# Minibinder variants against an integron-associated effector binding domain protein

The target is a bacterial protein from the Terrabacteria group that contains an integron-associated effector binding domain. Its binding site is a largely hydrophobic stretch of β-strands dotted with threonines, bordered by loops carrying aromatic, aliphatic and charged side chains.

Target sequence, possibly one domain of the full protein: MEKTLFTCELVTKEWKVVGMHITAPFPAGFPDAALQIHHEFWAKRNTIKHAVNRNVLLSPFICNEIVATYFACLEVDNLTSVPEGMMGFSIPATRYAQVSCTNKTIEKGYDVLLNWMHQNGYRQKVFKAFQVEVYDIQETAEEESVKLLIPILEGEG

Starting binder, 92 residues: PPPMRARKMSKEELEALYDLNARMAKDIKKMLASDDEELRKLAEEYKKEIADNTDGFDGEGMTAAEIRAWAQLLLRILNSQLEVIKKMIEAA

The predicted pose of the binder on its target:
């Protein structure tokens, strides 16, 4: 029943999201910027209508060698209502390499995922694609379940 | 976000990245100011200019409204990055 941590797999995901973002120097400004936007967004998330699951925080992000733009969002089933101060947008259907971990093991999660991708010949789609972190935040749990998703190129090289 | 090693950027490298992002933002603003016919034309020109690396921006199979929404998102991202890069240049 319980899914084993550090299990890697391929998934295809498409989302509509509503949320907020922060941009900061990368890697120097992280994880502080991510924690900041997570905290600020979580306090405001109940203003979002049409949320699919209010306990699941989606963090799409784009980074380069200098800066990263990192979002905190909820998935919504439509984009007709976006609170003031937030953005709504679609993340198109994309293939991802995914690993399960926890909020306390994110670094290990990425190490495992990147190694798994290397071993299996999955190449990261670097430009014009979001990486995504998915946090399942339950008030009764001591740790958050996290999925890390790295978009991969179509075709296996 | 994934762990990565910090890379120290020269002021010249920061200025080049700033100029690149500013040029991209200018192109996106032009697209957003255009009607639907011109918008599709500019989206195709933008794709050609960036080469194969614009998969999420190519506009294939998208309505004009969808292209505008994606362009607005990208512009907000670029503007926020320009603000941070500018501060890094000033501190360099």
């Amino acid at each position: 029943m319980e899914k084993t941590l550090f299990t890697c797999e391929l998934v295809t995901k498409e989302w509509k999201v509503v949320g907020m973002h922060i941009t900061a120097p990368f890697p120097a400004g992280f994880p502080d910027a991510a924690l900041q936007i997570h905290h600020e967004f979580w306090a405001k998330r109940n203003t979002i209508k049409h949320a699919v699951n209010r306990n699941v925080l989606l963090s799409p992000f784009i980074c380069n060698e200098i800066v990263a733009t990192y979002f905190a969002c909820l998935e919504v089933d439509n984009l007709t209502s976006v609170p003031e101060g937030m953005m709504g947008f679609s993340i198109p259907a994309t293939r991802y390499a995914q690993v399960s971990c926890t909020n306390k093991t994110i670094e290990k999660g990425y190490d495992v995922l990147l190694n798994w991708m290397h071993q299996n010949g999955y190449r990261q789609k670097v430009f014009k694609a979001f990486q995504v972190e998915v946090y399942d935040i339950q008030e009764t749990a001591e740790e958050e379940s996290v999925k890390l998703l790295i978009p991969i190129l179509e075709g296996e090289g | 976000p994934p762990p990565m090693r910090a890379r120290k950027m020269s002021k010249e490298e920061l200025e080049a990245l700033y100029d690149l992002n500013a040029r991209m933002a200018k192109d996106i603003k032009k697209m957003l100011a255009s009607d639907d016919e011109e918008l599709r034309k500019l989206a195709e020109e933008y794709k050609k200019e960036i080469a194969d690396n614009t998969d999420g921006f190519d506009g294939e199979g998208m309505t004009a409204a969808e292209i505008r929404a994606w362009a607005q998102l990208l512009l907000r991202i670029l503007n926020s990055q320009l603000e941070v890069i500018k501060k890094m240049i000033e501190a360099a």

All structures and binding outcomes here are computational predictions, not measurements.

In the starting model, the binder's helix 3 lies across the target's strands, and its helix 1 meets target Ile66. Its N-terminal prolines sit among target aromatics, including Phe26, Phe61 and Tyr110, while binder Arg7 forms a salt bridge with target Glu65. Each variant mutates the baseline, the best binder so far, and is compared with it.

## Ile85 to Leu

Mutating Ile85 to Leu in helix 3 leaves predicted binding unchanged. Leucine rests against target Val67, which isoleucine only grazes, while binder Trp70 loses contact with target Phe130. The two hydrophobic isomers seem to serve equally well, and the baseline keeps Ile85.

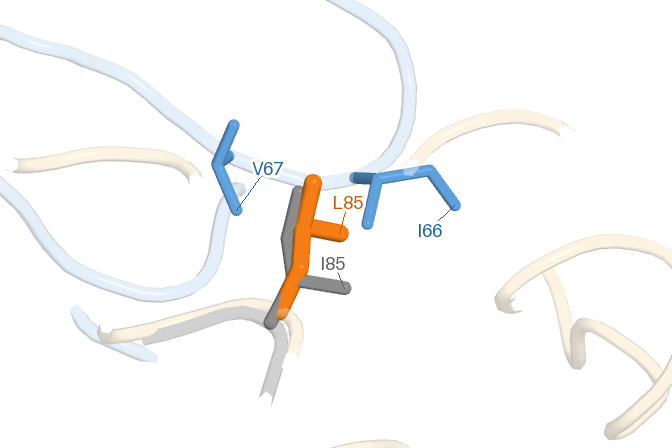
Ile85 to Leu, with the old side chain in gray, the new one in orange, and target Ile66 and Val67 in blue. The close-ups each come from a single predicted structure, whose polar contacts are dashed; the discussion ignores those that don't recur across predictions.

## Asn53 to Thr

Asn53 to Thr, in the loop between helices 2 and 3, makes no appreciable difference to predicted binding and is not kept. Asparagine only brushes target Phe127 and Lys128, and threonine finds no lasting partner, so there is probably little to lose.

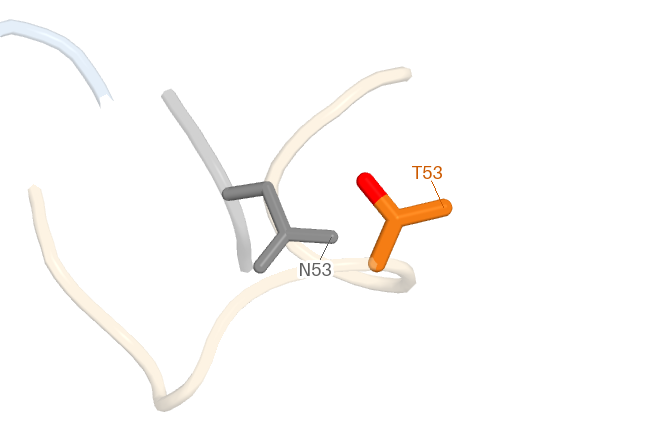
Asn53 to Thr, with the old binder overlaid on the new pose and no target residue near enough to draw.

## Asn53 to Met and Gly56 to Glu

Predicted binding holds level when Asn53 to Met is combined with Gly56 to Glu in the same loop. Met53 does not engage the target, but Glu56 reaches target Lys125 and Leu153, where glycine only skimmed Lys128. The binder's N-terminus also gains contacts, while its Trp70 parts from target Phe130. Added contacts need not mean a better design, and neither mutation is retained.

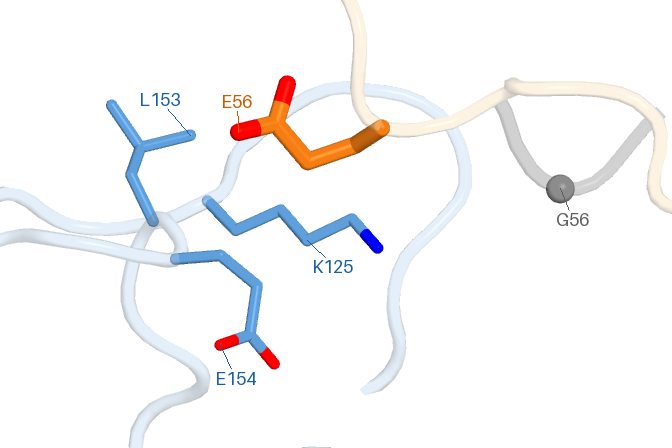
Gly56 to Glu near target Lys125, Leu153 and Glu154, with the old binder overlaid on the new pose.

## Arg76 to Ile

Arg76 to Ile in helix 3 gives a comparable predicted binder. Both side chains lie against target Met87, which suggests that this contact needs nonpolar surface more than a positive charge. Arg76 stays in the baseline.

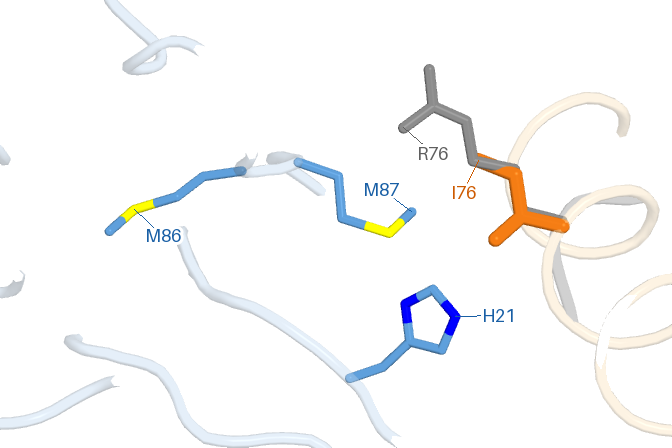
Arg76 to Ile beside target His21, Met86 and Met87.

## Ser80 to His

Ser80 to His, also in helix 3, is predicted to destabilize the complex and is dropped. Serine hydrogen bonds to target Thr23, whereas histidine leans on His21 and Thr23 without that bond. Binder Gln81 and Val84 also lose contact with target Thr23 and Ala24, respectively, although binder Met24 gains target Phe127. The ring may be too bulky for so close an approach to the strand.

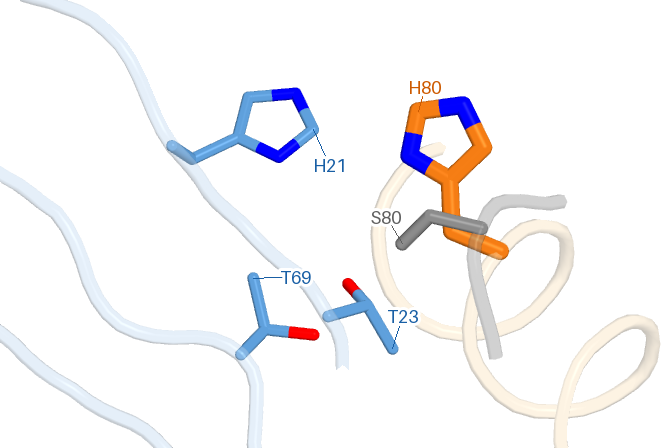
Ser80 to His with target His21, Thr23 and Thr69.

## Trp70 to Tyr

With Trp70 to Tyr in helix 3, predicted binding is about the same. Tryptophan sits against target Phe130, while the smaller tyrosine makes only glancing contact with target Ser90 and Lys128. This aromatic pairing appears dispensable in the current baseline, which keeps Trp70.

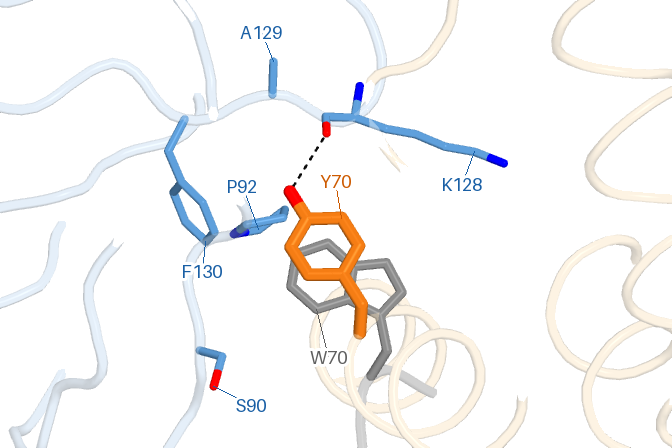
Trp70 to Tyr among target Ser90, Pro92, Lys128, Ala129 and Phe130.

## Ile77 to Leu

Ile77 to Leu in helix 3 yields a far poorer predicted binder and is rejected. Isoleucine fits against target Thr69 and Phe71. Leucine keeps Phe71 but trades Thr69 for Phe130, and binder Val84 loses target Ala24. Since size and hydrophobicity hardly change, the likely cause is shape: isoleucine branches nearer the backbone and may match the strand surface more closely.

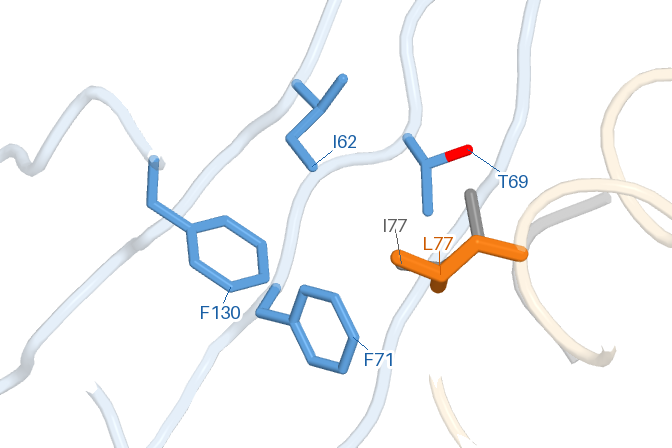
Ile77 to Leu with target Ile62, Thr69, Phe71 and Phe130.

## Ile77 to His

Predicted binding is much weaker with Ile77 to His. The variant cannot be placed reliably on the target, so its contacts are unknown. A flat, polar ring is plausibly a poor substitute for an aliphatic group against target Thr69 and Phe71. Ile77 remains.

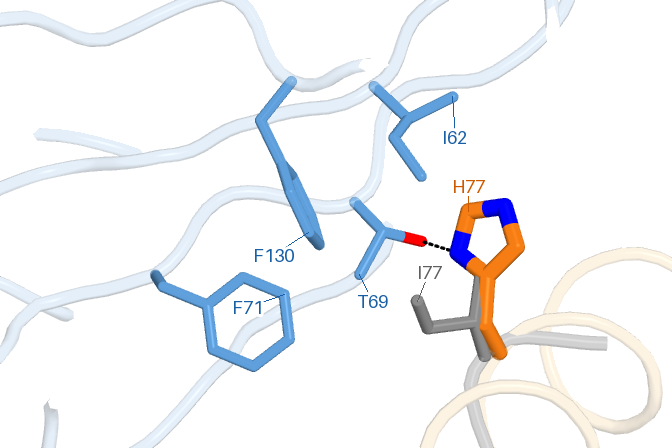
Ile77 to His, drawn with target Ile62, Thr69, Phe71 and Phe130.

## Met4 to Leu and Thr54 to Asp

Together, Met4 to Leu in the N-terminal loop and Thr54 to Asp in the loop before helix 3 leave predicted binding essentially unchanged. Leucine preserves methionine's hydrophobic contact with target Phe26. Position 54 exchanges a marginal contact with target Lys128 for one with Lys125, and binder Trp70 slips off target Phe130. Neither mutation is carried forward.

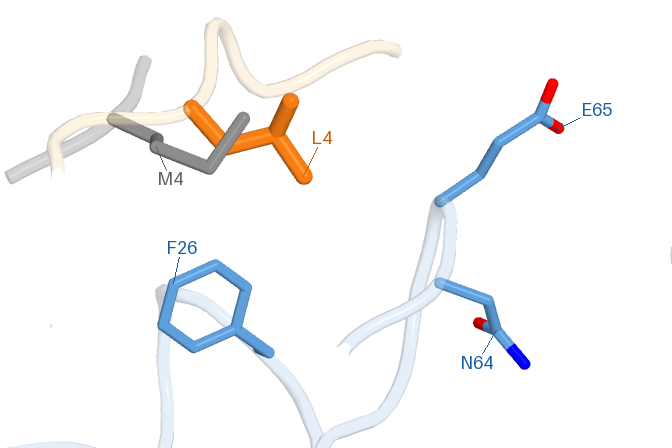
Met4 to Leu near target Phe26, Asn64 and Glu65.

## Asp55 to Val

Asp55 to Val, in the loop before helix 3, is predicted to stabilize the complex and becomes the baseline. Aspartate lies against target Lys125, whereas valine meets Ile62 on a target strand. The gain probably comes from giving the loop a hydrophobic anchor, which can cover nonpolar surface without the cost of stripping water from a charge.

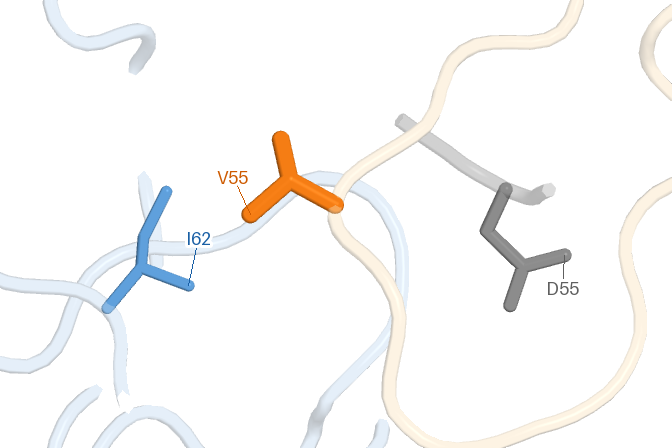
Asp55 to Val beside target Ile62, with the old binder overlaid on the new pose.

## Val84 to Phe

Val84 to Phe in helix 3 sharply reduces predicted binding. Both residues contact target Thr23, Ala24, Pro25 and Val67, but with phenylalanine, binder Met88 loses target Pro25. Valine seems to fill this space already, so a larger ring may push the end of the helix away. The baseline retains Val84.

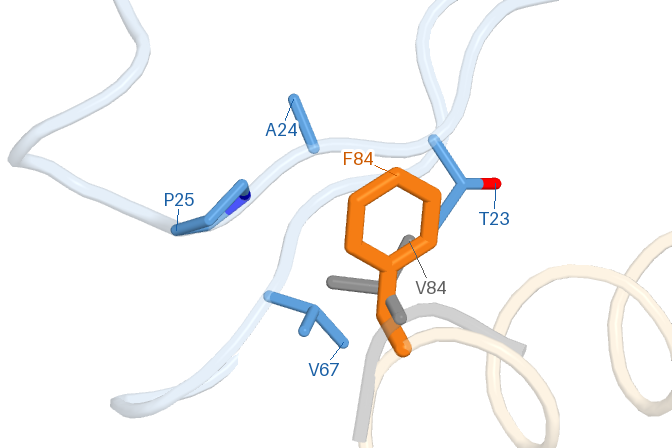
Val84 to Phe with target Thr23, Ala24, Pro25 and Val67.

## Phe57 to His and Met62 to Trp

The loop mutations Phe57 to His and Met62 to Trp make a poorer predicted binder, and both are discarded. Neither original residue engages the target consistently. Both replacements just reach target Pro92, and His57 also skims Ala93. Farther off, binder Met88 loses target Pro25. These contacts do not clearly explain the decline or show which mutation causes it.

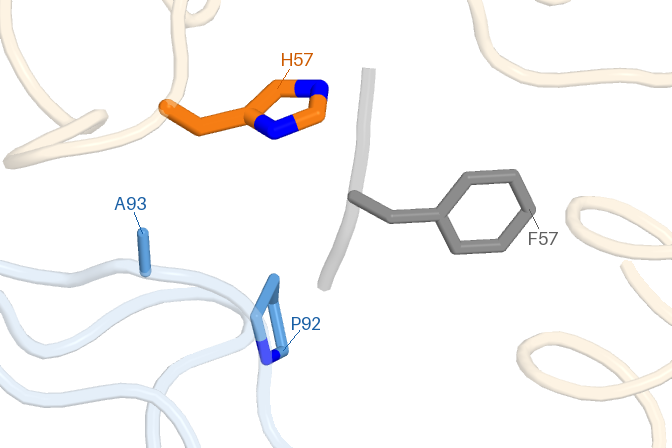
Phe57 to His near target Pro92 and Ala93, with the old binder overlaid on the new pose.

## Val55 to Lys

Predicted binding is weaker after the loop mutation Val55 to Lys, so valine stays. Lysine gives up target Ile62 and settles on nothing else. With both aspartate and lysine ranking below valine, the position appears to prefer a hydrophobic group to either charge.

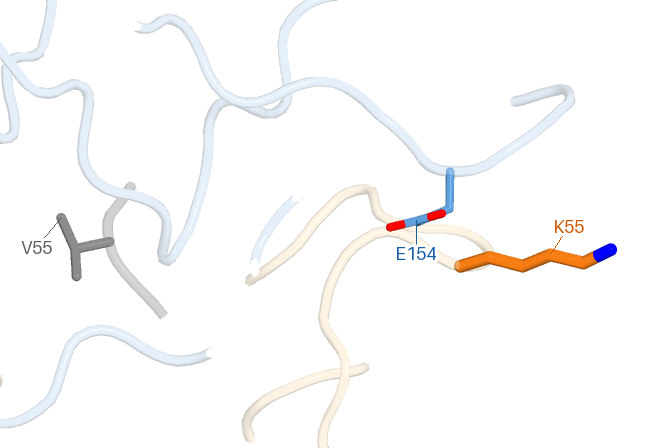
Val55 to Lys and target Glu154, with the old binder overlaid on the new pose.

## Met9 to His

Met9 to His, in the loop before helix 1, improves predicted binding and joins Val55 in the baseline. Methionine contacts only target Ile66. Histidine keeps that contact, rests against target Glu65 and hydrogen bonds to its backbone. A ring that offers both packing surface and polar nitrogens probably suits this target loop better than methionine does.

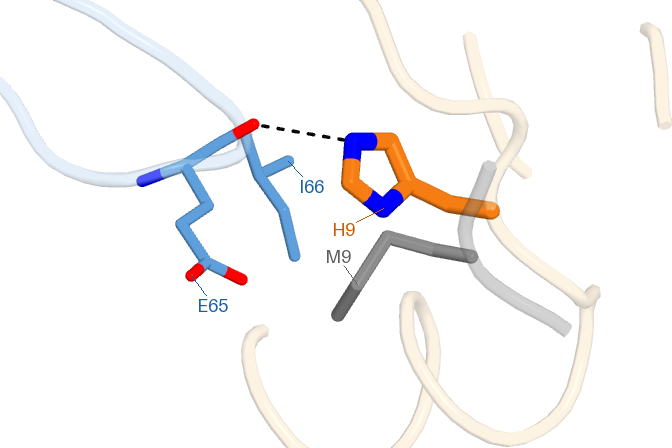
Met9 to His beside target Glu65 and Ile66.

## Val55 to Leu and Arg76 to Val

Combining Val55 to Leu in the loop with Arg76 to Val in helix 3 gives a better predicted binder, and both enter the baseline. Before the change, Val55 contacts target Ile62, Ala129 and Phe130; leucine keeps only Ile62. Val76 meets target Met87, as arginine does.

The new contacts arise along the binder's loop: Thr54 reaches target Ile62, Asp58 forms a backbone hydrogen bond with target Lys128, and Met62 lies against that lysine. Leucine may reseat the loop, and the neutral result for Ile76 fits that reading, but neither mutation is tested alone.

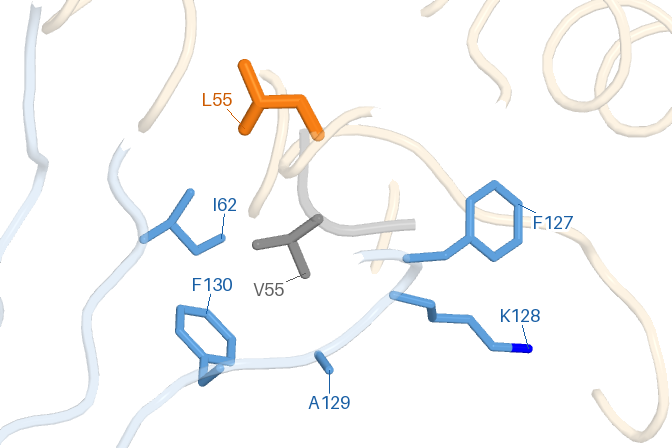
Val55 to Leu with target Ile62, Phe127, Lys128, Ala129 and Phe130.

## Arg5 to Lys and Thr54 to Glu

Arg5 to Lys near the N-terminus, paired with Thr54 to Glu in the loop before helix 3, reduces predicted binding and is not adopted. Either residue at position 5 only grazes target Pro27. Glu54 hydrogen bonds to target Asn64 but abandons threonine's contacts with Ile62 and Val126. Binder Asp58 loses its backbone bond with target Lys128, and binder Trp70 loses target Pro92. A disturbed loop could outweigh the new bond, though the two mutations' effects cannot be separated.

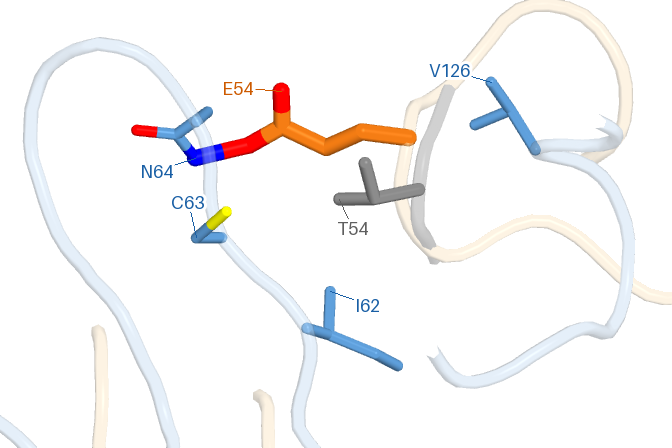
Thr54 to Glu with target Ile62, Cys63, Asn64 and Val126.

## The best design

The best design differs from the start by Met9 to His, Asp55 to Leu and Arg76 to Val. Its predicted binding is far stronger, and its interface is modelled with confidence.

Sequence: PPPMRARKHSKEELEALYDLNARMAKDIKKMLASDDEELRKLAEEYKKEIADNTLGFDGEGMTAAEIRAWAQLLLVILNSQLEVIKKMIEAA

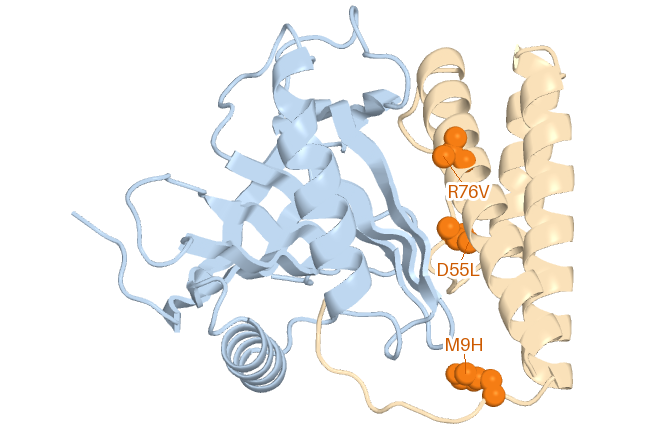
The final complex, with the target in pale blue, the binder in pale orange and the side chains that differ from the start as orange spheres.

## What this target wants from a binder

The predictions favor a closely fitted helix across the target's strands. Binder position 77 prefers isoleucine against target Thr69 and Phe71, position 84 a compact valine near target Pro25, and position 80 a small hydrogen-bonding serine facing target Thr23. Binder Leu73, Gln81, Met88, Arg7 and the N-terminal prolines also carry the modelled interface, though no variant tests them.

Around that core, the predictions favor an aliphatic residue at binder position 55 against target Ile62, and histidine at position 9 to bond with the backbone of target Glu65. Threonine at 54 appears worth keeping, while positions 70, 76 and 85 tolerate the replacements tried.

The models argue against extra bulk at 80 or 84, a charge at 55, and either a polar ring or even the seemingly conservative leucine at 77.